Scientist: How does a nanobody hold a surface where glutamates and arginines sit side by side, so that a charge attracted to one residue may be repelled by the next? That is the problem on the Nudix hydrolase domain of NudC, the NAD-capped RNA hydrolase of Stutzerimonas stutzeri.

The target is: PRLSPSMIVLVTRGDELLLARSPRFAPGVYSTLAGYVEPGESVEQCVAREVREEVGVDIHPPQYIASQGWPFPHSLMLGFHAEYAGGEIVPQPEEIEDARWFHIDNLPALPARQSIARYLIELY

The starting nanobody is: EVQLVESGGGVVQPGGSLRLSCAASGFRFSLNAMYWYRQAAGIERELIARIFNEDYIYYVDSVKGRFTISRDNSENTMYLQMNSLRAEDTGLYYCAKRLSFLGGPEPEFIWGQGTLVTVSS

This is the structural model for those sequences.
């Protein structure tokens, strides 16, 4: 099978992290933003596009952190940190149940410890 | 509710031109990439162009130089100017918007009804 590239990004603003949840998440659980890389775009372009589409904010160029194989489907997930550059959070209607800034001392329930999302959060 | 309505299809001779429109509603149009796909009979839908903004446009090789995608965020409308049309451009042309990754495990699209383009002598 072919590997589909995807990205996952932790958007930061000082001591605050931008986290979001969809209606399909377990109650109270938030995660980083993610998406698939599309034809004709770089991973960096994908990160910026997905952040803007999902939550409406702009970011400075992202910093690559780590990668992880994702078994469903056959994807390679590339992980990034990115600093907030402007805009107010505007969650994509009906797709993003909630998105907001969380202070690093007061984080919500997070994904499993083995996930790249958790790793990105803990490293920051 | 997200709605996408294509228009502007028709019958045209080879070498001719058409301009397609996609009227969009129900989402923050200016924040989203928008897509044109086409589907010839018996073939899967093919991405032909994508636009996020002026600096972020994609075309499949078979249409580069002939088609121009654009958008008017004040009118919530995307366009496809198709020039130098060929018989192989015949098909049903769809406007599309992608759903966010957080909304499911696979990339999914919301599609318009399509507008038919026929290129024949």
């Amino acid at each position: 099978p072919r590997l589909s590239p995807s990205m996952i990004v932790l958007v930061t603003r000082g001591d605050e992290l931008l986290l979001a949840r969809s209606p399909r998440f377990a109650p109270g659980v938030y995660s980083t933003l993610a998406g698939y890389v599309e034809p004709g775009e770089s991973v960096e372009q994908c990160v910026a596009r997905e952040v803007r589409e999902e939550v409406g904010v702009d970011i400075h160029p992202p910093q690559y952190i780590a990668s992880q194989g994702w078994p469903f489907p056959h994807s390679l997930m590339l992980g990034f940190h990115a600093e907030y550059a402007g805009g107010e959070i505007v969650p994509q209607p009906e797709e993003i149940e909630d998105a907001r800034w969380f202070h690093i001392d007061n984080l919500p329930a997070l994904p499993a410890r083995q996930s790249i999302a958790r790793y990105l959060i803990e490293l920051y | 509710e997200v709605q996408l309505v294509e228009s502007g299809g028709g019958v045209v001779q080879p070498g001719g031109s058409l301009r397609l429109s996609c009227a969009a509603s129900g989402f923050r149009f200016s924040l989203n990439a928008m897509y044109w796909y086409r589907q010839a009979a018996g073939i899967e839908r093919e991405l032909i162009a994508r636009i996020f903004n002026e600096d972020y446009i994609y075309y499949v090789d078979s249409v580069k130089g002939r088609f121009t995608i654009s958008r008017d965020n004040s009118e919530n409308t995307m366009y496809l100017q198709m020039n130098s049309l060929r018989a192989e451009d015949t098909g049903l042309y769809y406007c599309a918007k992608r759903l966010s990754f957080l909304g499911g495990p696979e990339p999914e699209f919301i599609w318009g009804q399509g507008t038919l383009v026929t290129v024949s002598s």

Colleague: The structures and binding effects here are a model's plausible estimates, not measurements. Numbering runs sequentially along each chain, without an antibody scheme. Each design is compared with its parent, the best design so far.

Scientist: Is N32F, in the binder's CDR1, better, worse or the same for binding?

Colleague: Worse, by prediction. N32 hydrogen-bonds to target Q92, which a phenylalanine side chain cannot do. That loss may matter here, but the mutant has no reliable modelled placement to confirm it.

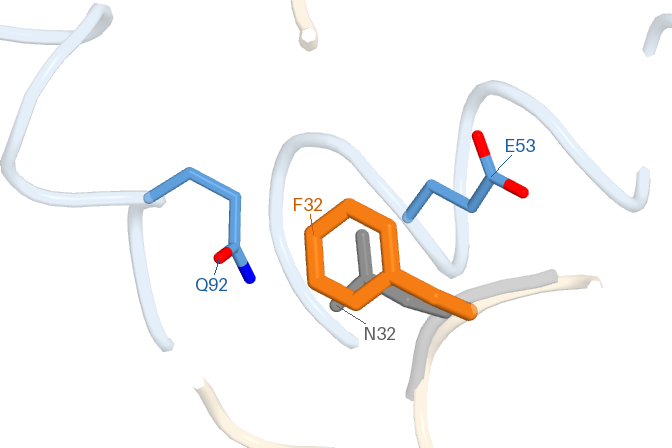
N32F beside target E53 and Q92, with the old side chain gray, the new one orange and target residues blue. These views use one predicted model apiece and draw its polar contacts as dashes; a bond that most other predictions lack is treated as absent in the text.

Scientist: Does F52Y, in CDR2, lose or gain affinity?

Colleague: It loses predicted affinity, so the parent stays. F52 rests against the target's helical R49 and R52. Tyrosine adds only a hydroxyl, and the complex is too uncertain to show why that hurts.

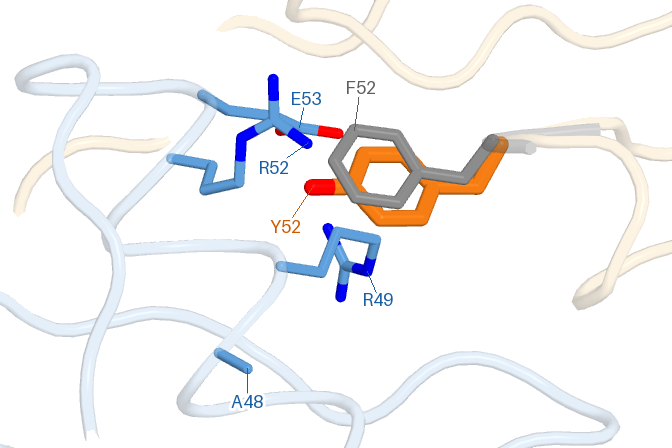
F52Y near target A48, R49, R52 and E53.

Scientist: Would G104R, in CDR3, strengthen the grip?

Colleague: Yes, it strengthens modelled binding and becomes the parent. Glycine only grazes target R24, whereas arginine lies against it, and binder F101 gains a backbone hydrogen bond to target E54. The added contact seems to outweigh the closeness of two positive charges.

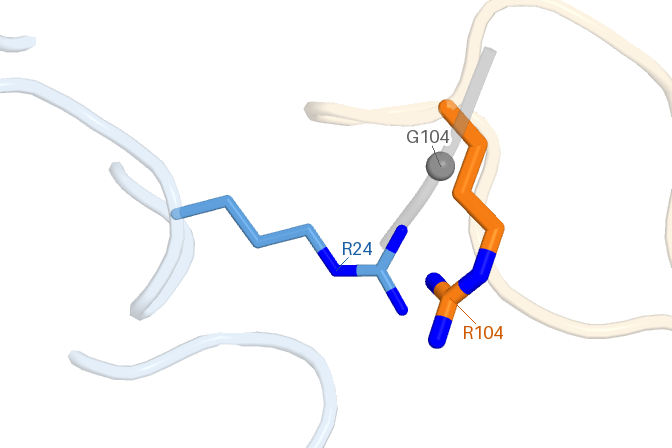
G104R alongside target R24.

Scientist: Should Y35H, in CDR1, count as a gain-of-binding mutation?

Colleague: Yes, it is predicted to gain, and it carries forward. Both rings touch and hydrogen-bond to target E38. A backbone hydrogen bond forms between binder R28 and target Q92, while one between binder P105 and target Y36 disappears. That trade does not clearly explain the gain.

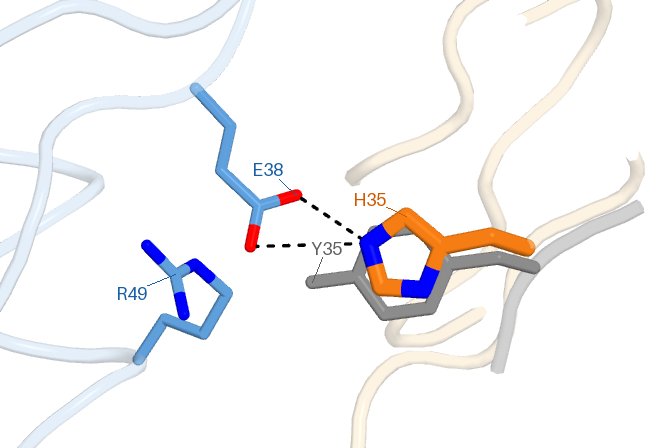
Y35H with target E38 and R49.

Scientist: How does F52R compare with this parent?

Colleague: It is predicted to be far worse. The phenylalanine lying against target R49 and R52 gives way to a positive charge. Repulsion is a reasonable inference, though no dependable bound structure emerges.

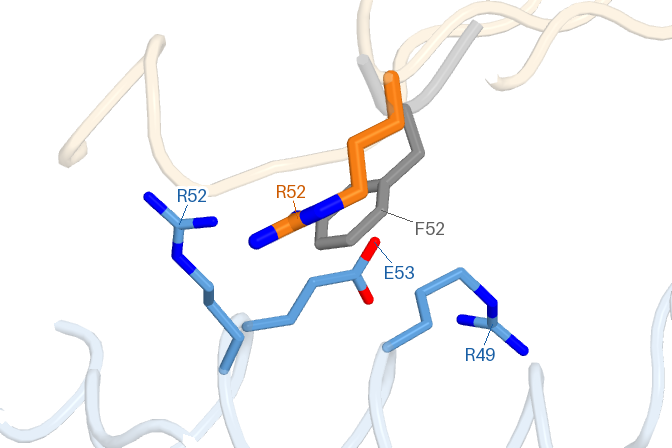
Binder F52R near target R49, R52 and E53.

Scientist: Does affinity rise or fall with L31F+N32F+F52Y+F101A, spanning all three CDRs?

Colleague: Computed affinity rises, making this the parent. Binder F31 settles against target R52 and G56, which leucine only brushed. F32 trades its hydrogen bond for packing against target E53 and Q92, while Y52 keeps only target R49. A101 retains target Y36 but gives up A34, G35 and M77.

Elsewhere, binder L102 adds contacts with target R21 and R24, and binder K97 swaps its salt bridge to target E95 for a hydrogen bond to Q92. No single mutation can take the credit. N32F and F52Y each hurt alone, so their effects appear to depend on the surrounding sequence.

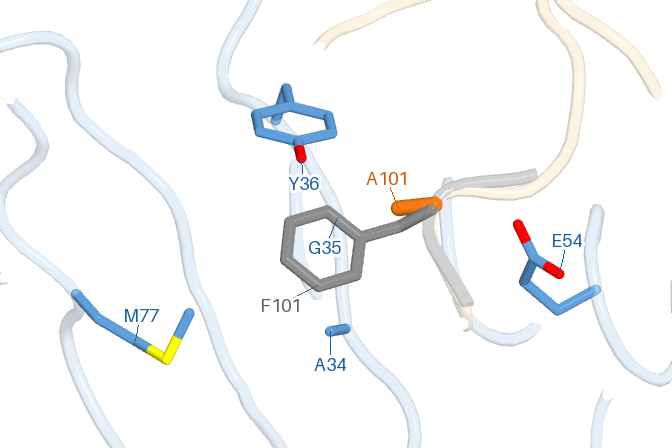
F101A with target A34, G35, Y36, E54 and M77.

Scientist: Would R50H, in CDR2, tighten the hold?

Colleague: No, predicted binding stays roughly level, and arginine remains. Histidine keeps the hydrogen bond to the backbone of target P39 but loses salt bridges to E38 and E41. It also removes a positive charge near target R49, which may offset that loss.

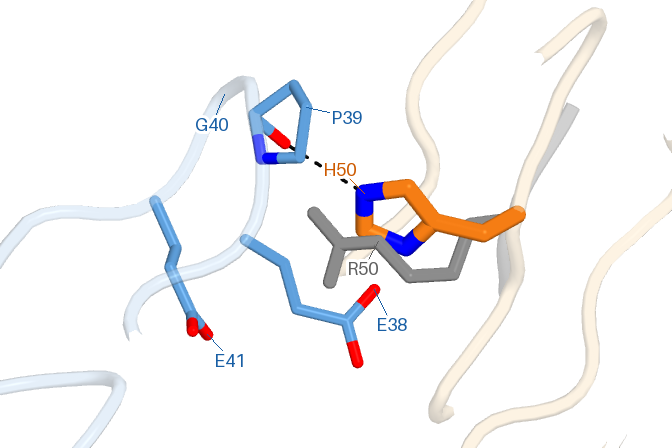
R50H beside target E38, P39, G40 and E41.

Scientist: Is F31D+R98K+R104D+E106I a gain-of-binding design?

Colleague: No, the predicted loss is large, and its placement is unreliable. In the parent, F31 lies against target R52 and G56, while in CDR3, R98 pairs with target E38 and E50, R104 pairs with target E95, and E106 makes a backbone hydrogen bond to target Y36. Losing a ring and putting aspartate near target E95 could both hurt, but their effects cannot be separated.

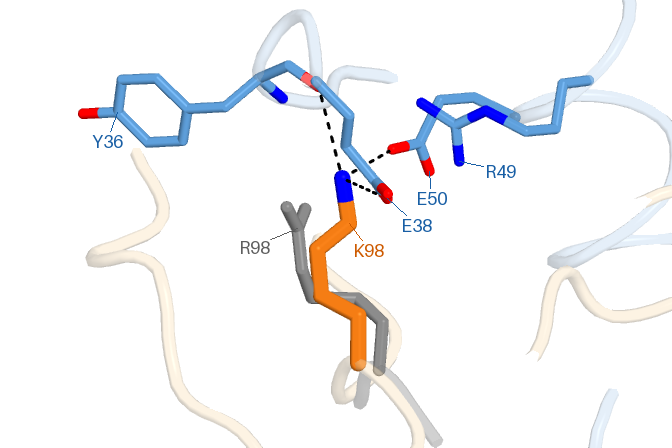
R98K among target Y36, E38, R49 and E50.

Scientist: Is Y52D+R98M+R104H+P105L better, worse or the same?

Colleague: Far worse in the model. D52 gives up packing against target R49 and sits near the like-charged E41. M98 still touches target Y36 and E38 but forms no salt bridges, and H104 loses the bridge to target E95. L105 preserves the backbone bond to target Y36. Poorer charge matching probably contributes, despite a new bridge from binder E54 to target R52.

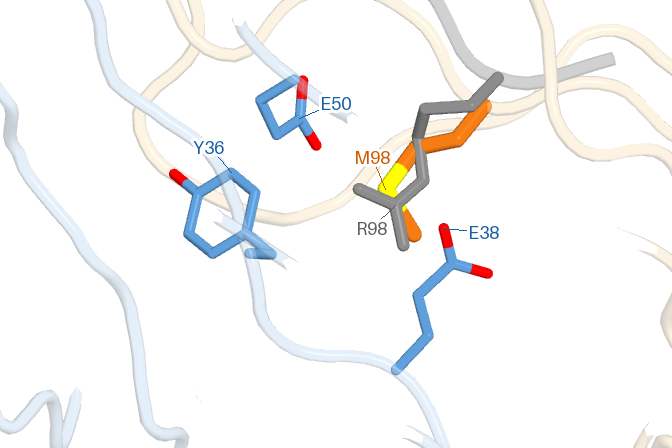
R98M with target Y36, E38 and E50.

Scientist: Does Y58F, in CDR2, gain or lose affinity?

Colleague: Neither, by prediction, so tyrosine stays. The ring still covers target P39 and now meets G40 too. The hydroxyl seems dispensable against this loop.

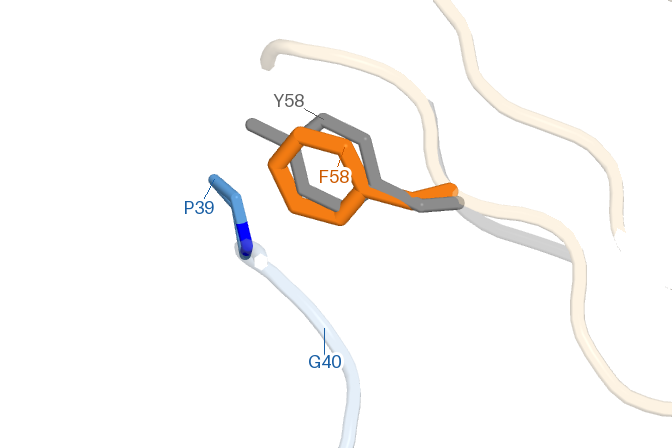
Y58F beside target P39 and G40.

Scientist: Would Y52N strengthen the grip?

Colleague: No, modelled binding hardly moves, and Y52 stays. Asparagine scarcely reaches target R49, but neighbouring binder N53 picks up contacts with target R49 and R52. These may compensate for losing both the ring and the bridge from binder R98 to target E50.

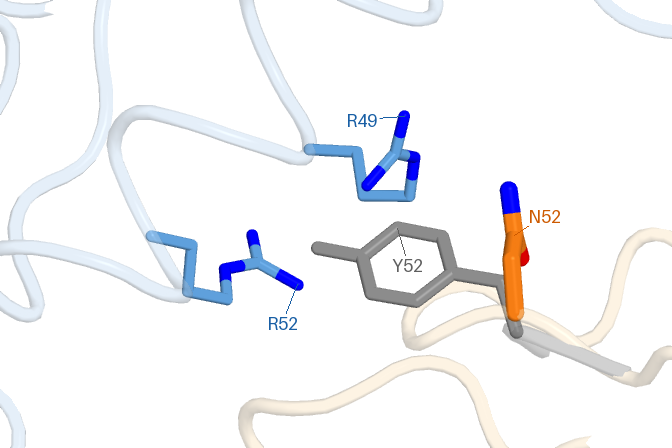
Y52N near target R49 and R52.

Scientist: Should P105K, in CDR3, be considered a gain?

Colleague: No, it is predicted to be neutral and is not kept. The backbone hydrogen bond to target Y36 survives. Lysine adds contact with target F72 while binder R98 loses its bridge to target E50, perhaps an even exchange.

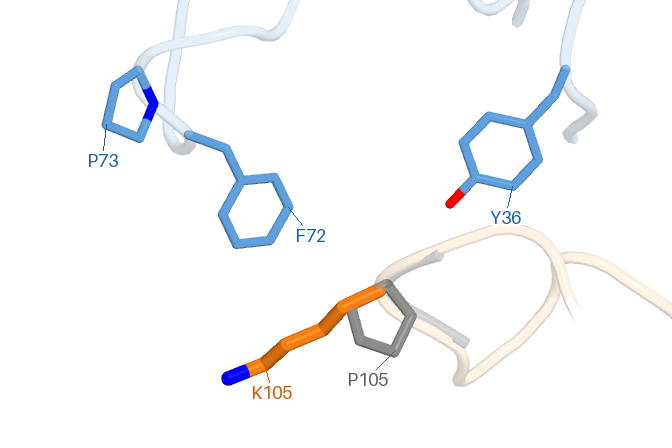
P105K with target Y36, F72 and P73.

Scientist: Is the reversal H35Y better, worse or the same?

Colleague: About the same in the prediction, so histidine stays. Either ring again touches and hydrogen-bonds to target E38. Histidine's earlier advantage apparently depends on the rest of the binder.

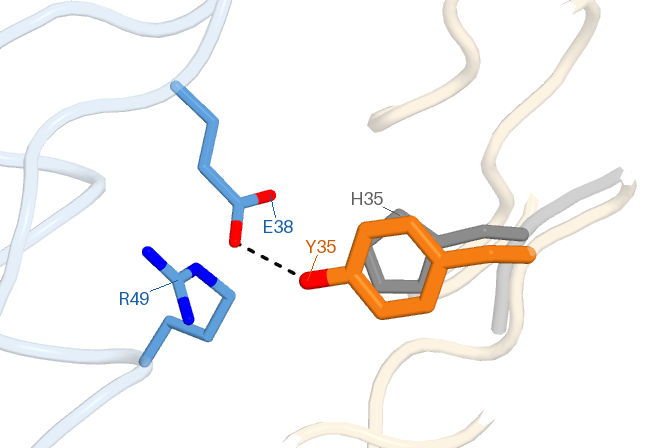
H35Y beside target E38 and R49.

Scientist: Does Y56N, in CDR2, lose or gain affinity?

Colleague: It gains predicted affinity and becomes the parent. Tyrosine leans on target Q45, whereas asparagine hydrogen-bonds to target E41, and binder D55 gains a backbone hydrogen bond to Q45. A smaller side chain may let this loop sit more comfortably.

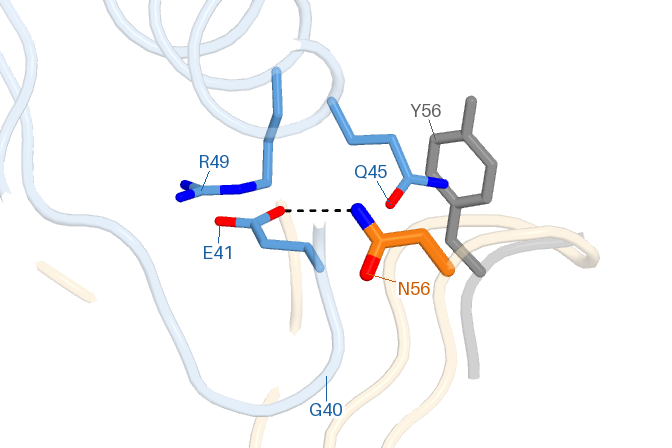
Y56N among target G40, E41, Q45 and R49.

Scientist: Would N56L make the hold firmer?

Colleague: No, expected binding stays about level, and asparagine remains. Leucine rests against target Q45, giving up both of those hydrogen bonds and the one from binder R50 to target P39. So the bond to target E41 looks replaceable, and being smaller than tyrosine may matter more.

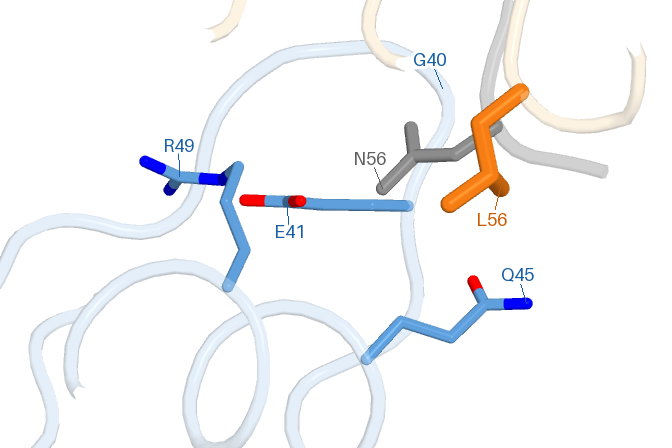
N56L among target G40, E41, Q45 and R49.

Scientist: Does P107M, in CDR3, count as a gain of binding?

Colleague: No, it is computed to be neutral, so proline stays. Methionine keeps the contact with target Y36 and extends to E38. Binder E106 gains a backbone bond to that tyrosine while binder R98 loses its packing there, suggesting that contact is merely redistributed.

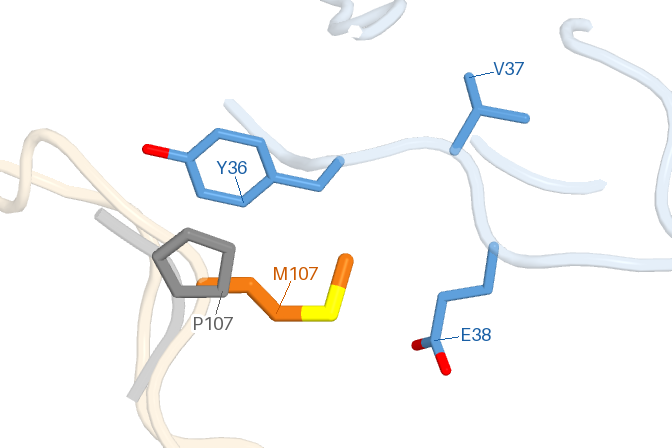
P107M near target Y36, V37 and E38.

Scientist: Is S100N, in CDR3, better, worse or the same?

Colleague: Worse, as modelled. Asparagine keeps serine's hydrogen bonds to target E54 and E95 and adds packing against target E54 and I96. However, target E95 switches its salt bridge from binder R104 to K97, which loses its bond to target Q92. The extra bulk may unsettle this polar network.

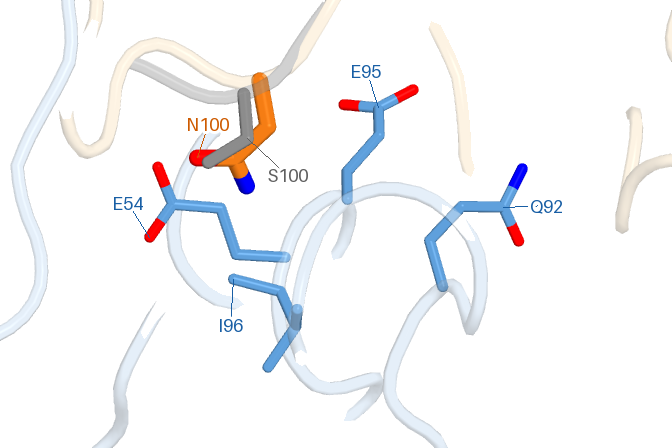
S100N with target E54, Q92, E95 and I96.

Scientist: Which design ranks best overall?

Colleague: The one carrying L31F+N32F+Y35H+F52Y+Y56N+F101A+G104R. It is predicted to bind far better than the start, with a confidently modelled interface.

Its sequence is: EVQLVESGGGVVQPGGSLRLSCAASGFRFSFFAMHWYRQAAGIERELIARIYNEDNIYYVDSVKGRFTISRDNSENTMYLQMNSLRAEDTGLYYCAKRLSALGRPEPEFIWGQGTLVTVSS

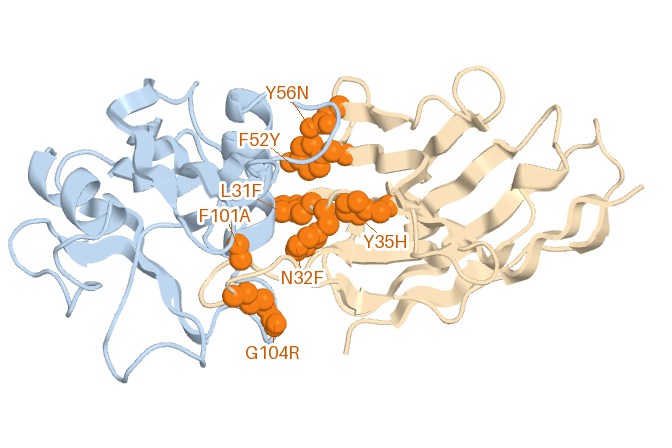
The whole final complex, with the target pale blue, the binder pale orange and side chains that differ from the start as orange spheres.

Scientist: What does this target want from a binder?

Colleague: The predictions favor a CDR3 with arginines at 98 and 104, paired with target E38 and E95, though only position 104 has support from a single mutation. They prefer small, polar serine to asparagine at 100, while binder L102 supplies packing against target F25 and I96.

In CDR1 they favor phenylalanines at 31 and 32, against target R52, E53 and Q92, as a set with binder Y52 and A101. Position 35 suits a hydrogen-bonding ring facing target E38. In CDR2, position 56 suits asparagine or leucine, and 58 takes tyrosine or phenylalanine over target P39. Positions 50, 105 and 107 tolerate some change.

They argue against charge at binder position 52, most directly arginine, and against combinations that replace both CDR3 arginines. Each side chain needs judging in context, since extra contacts alone do not ensure stronger predicted binding.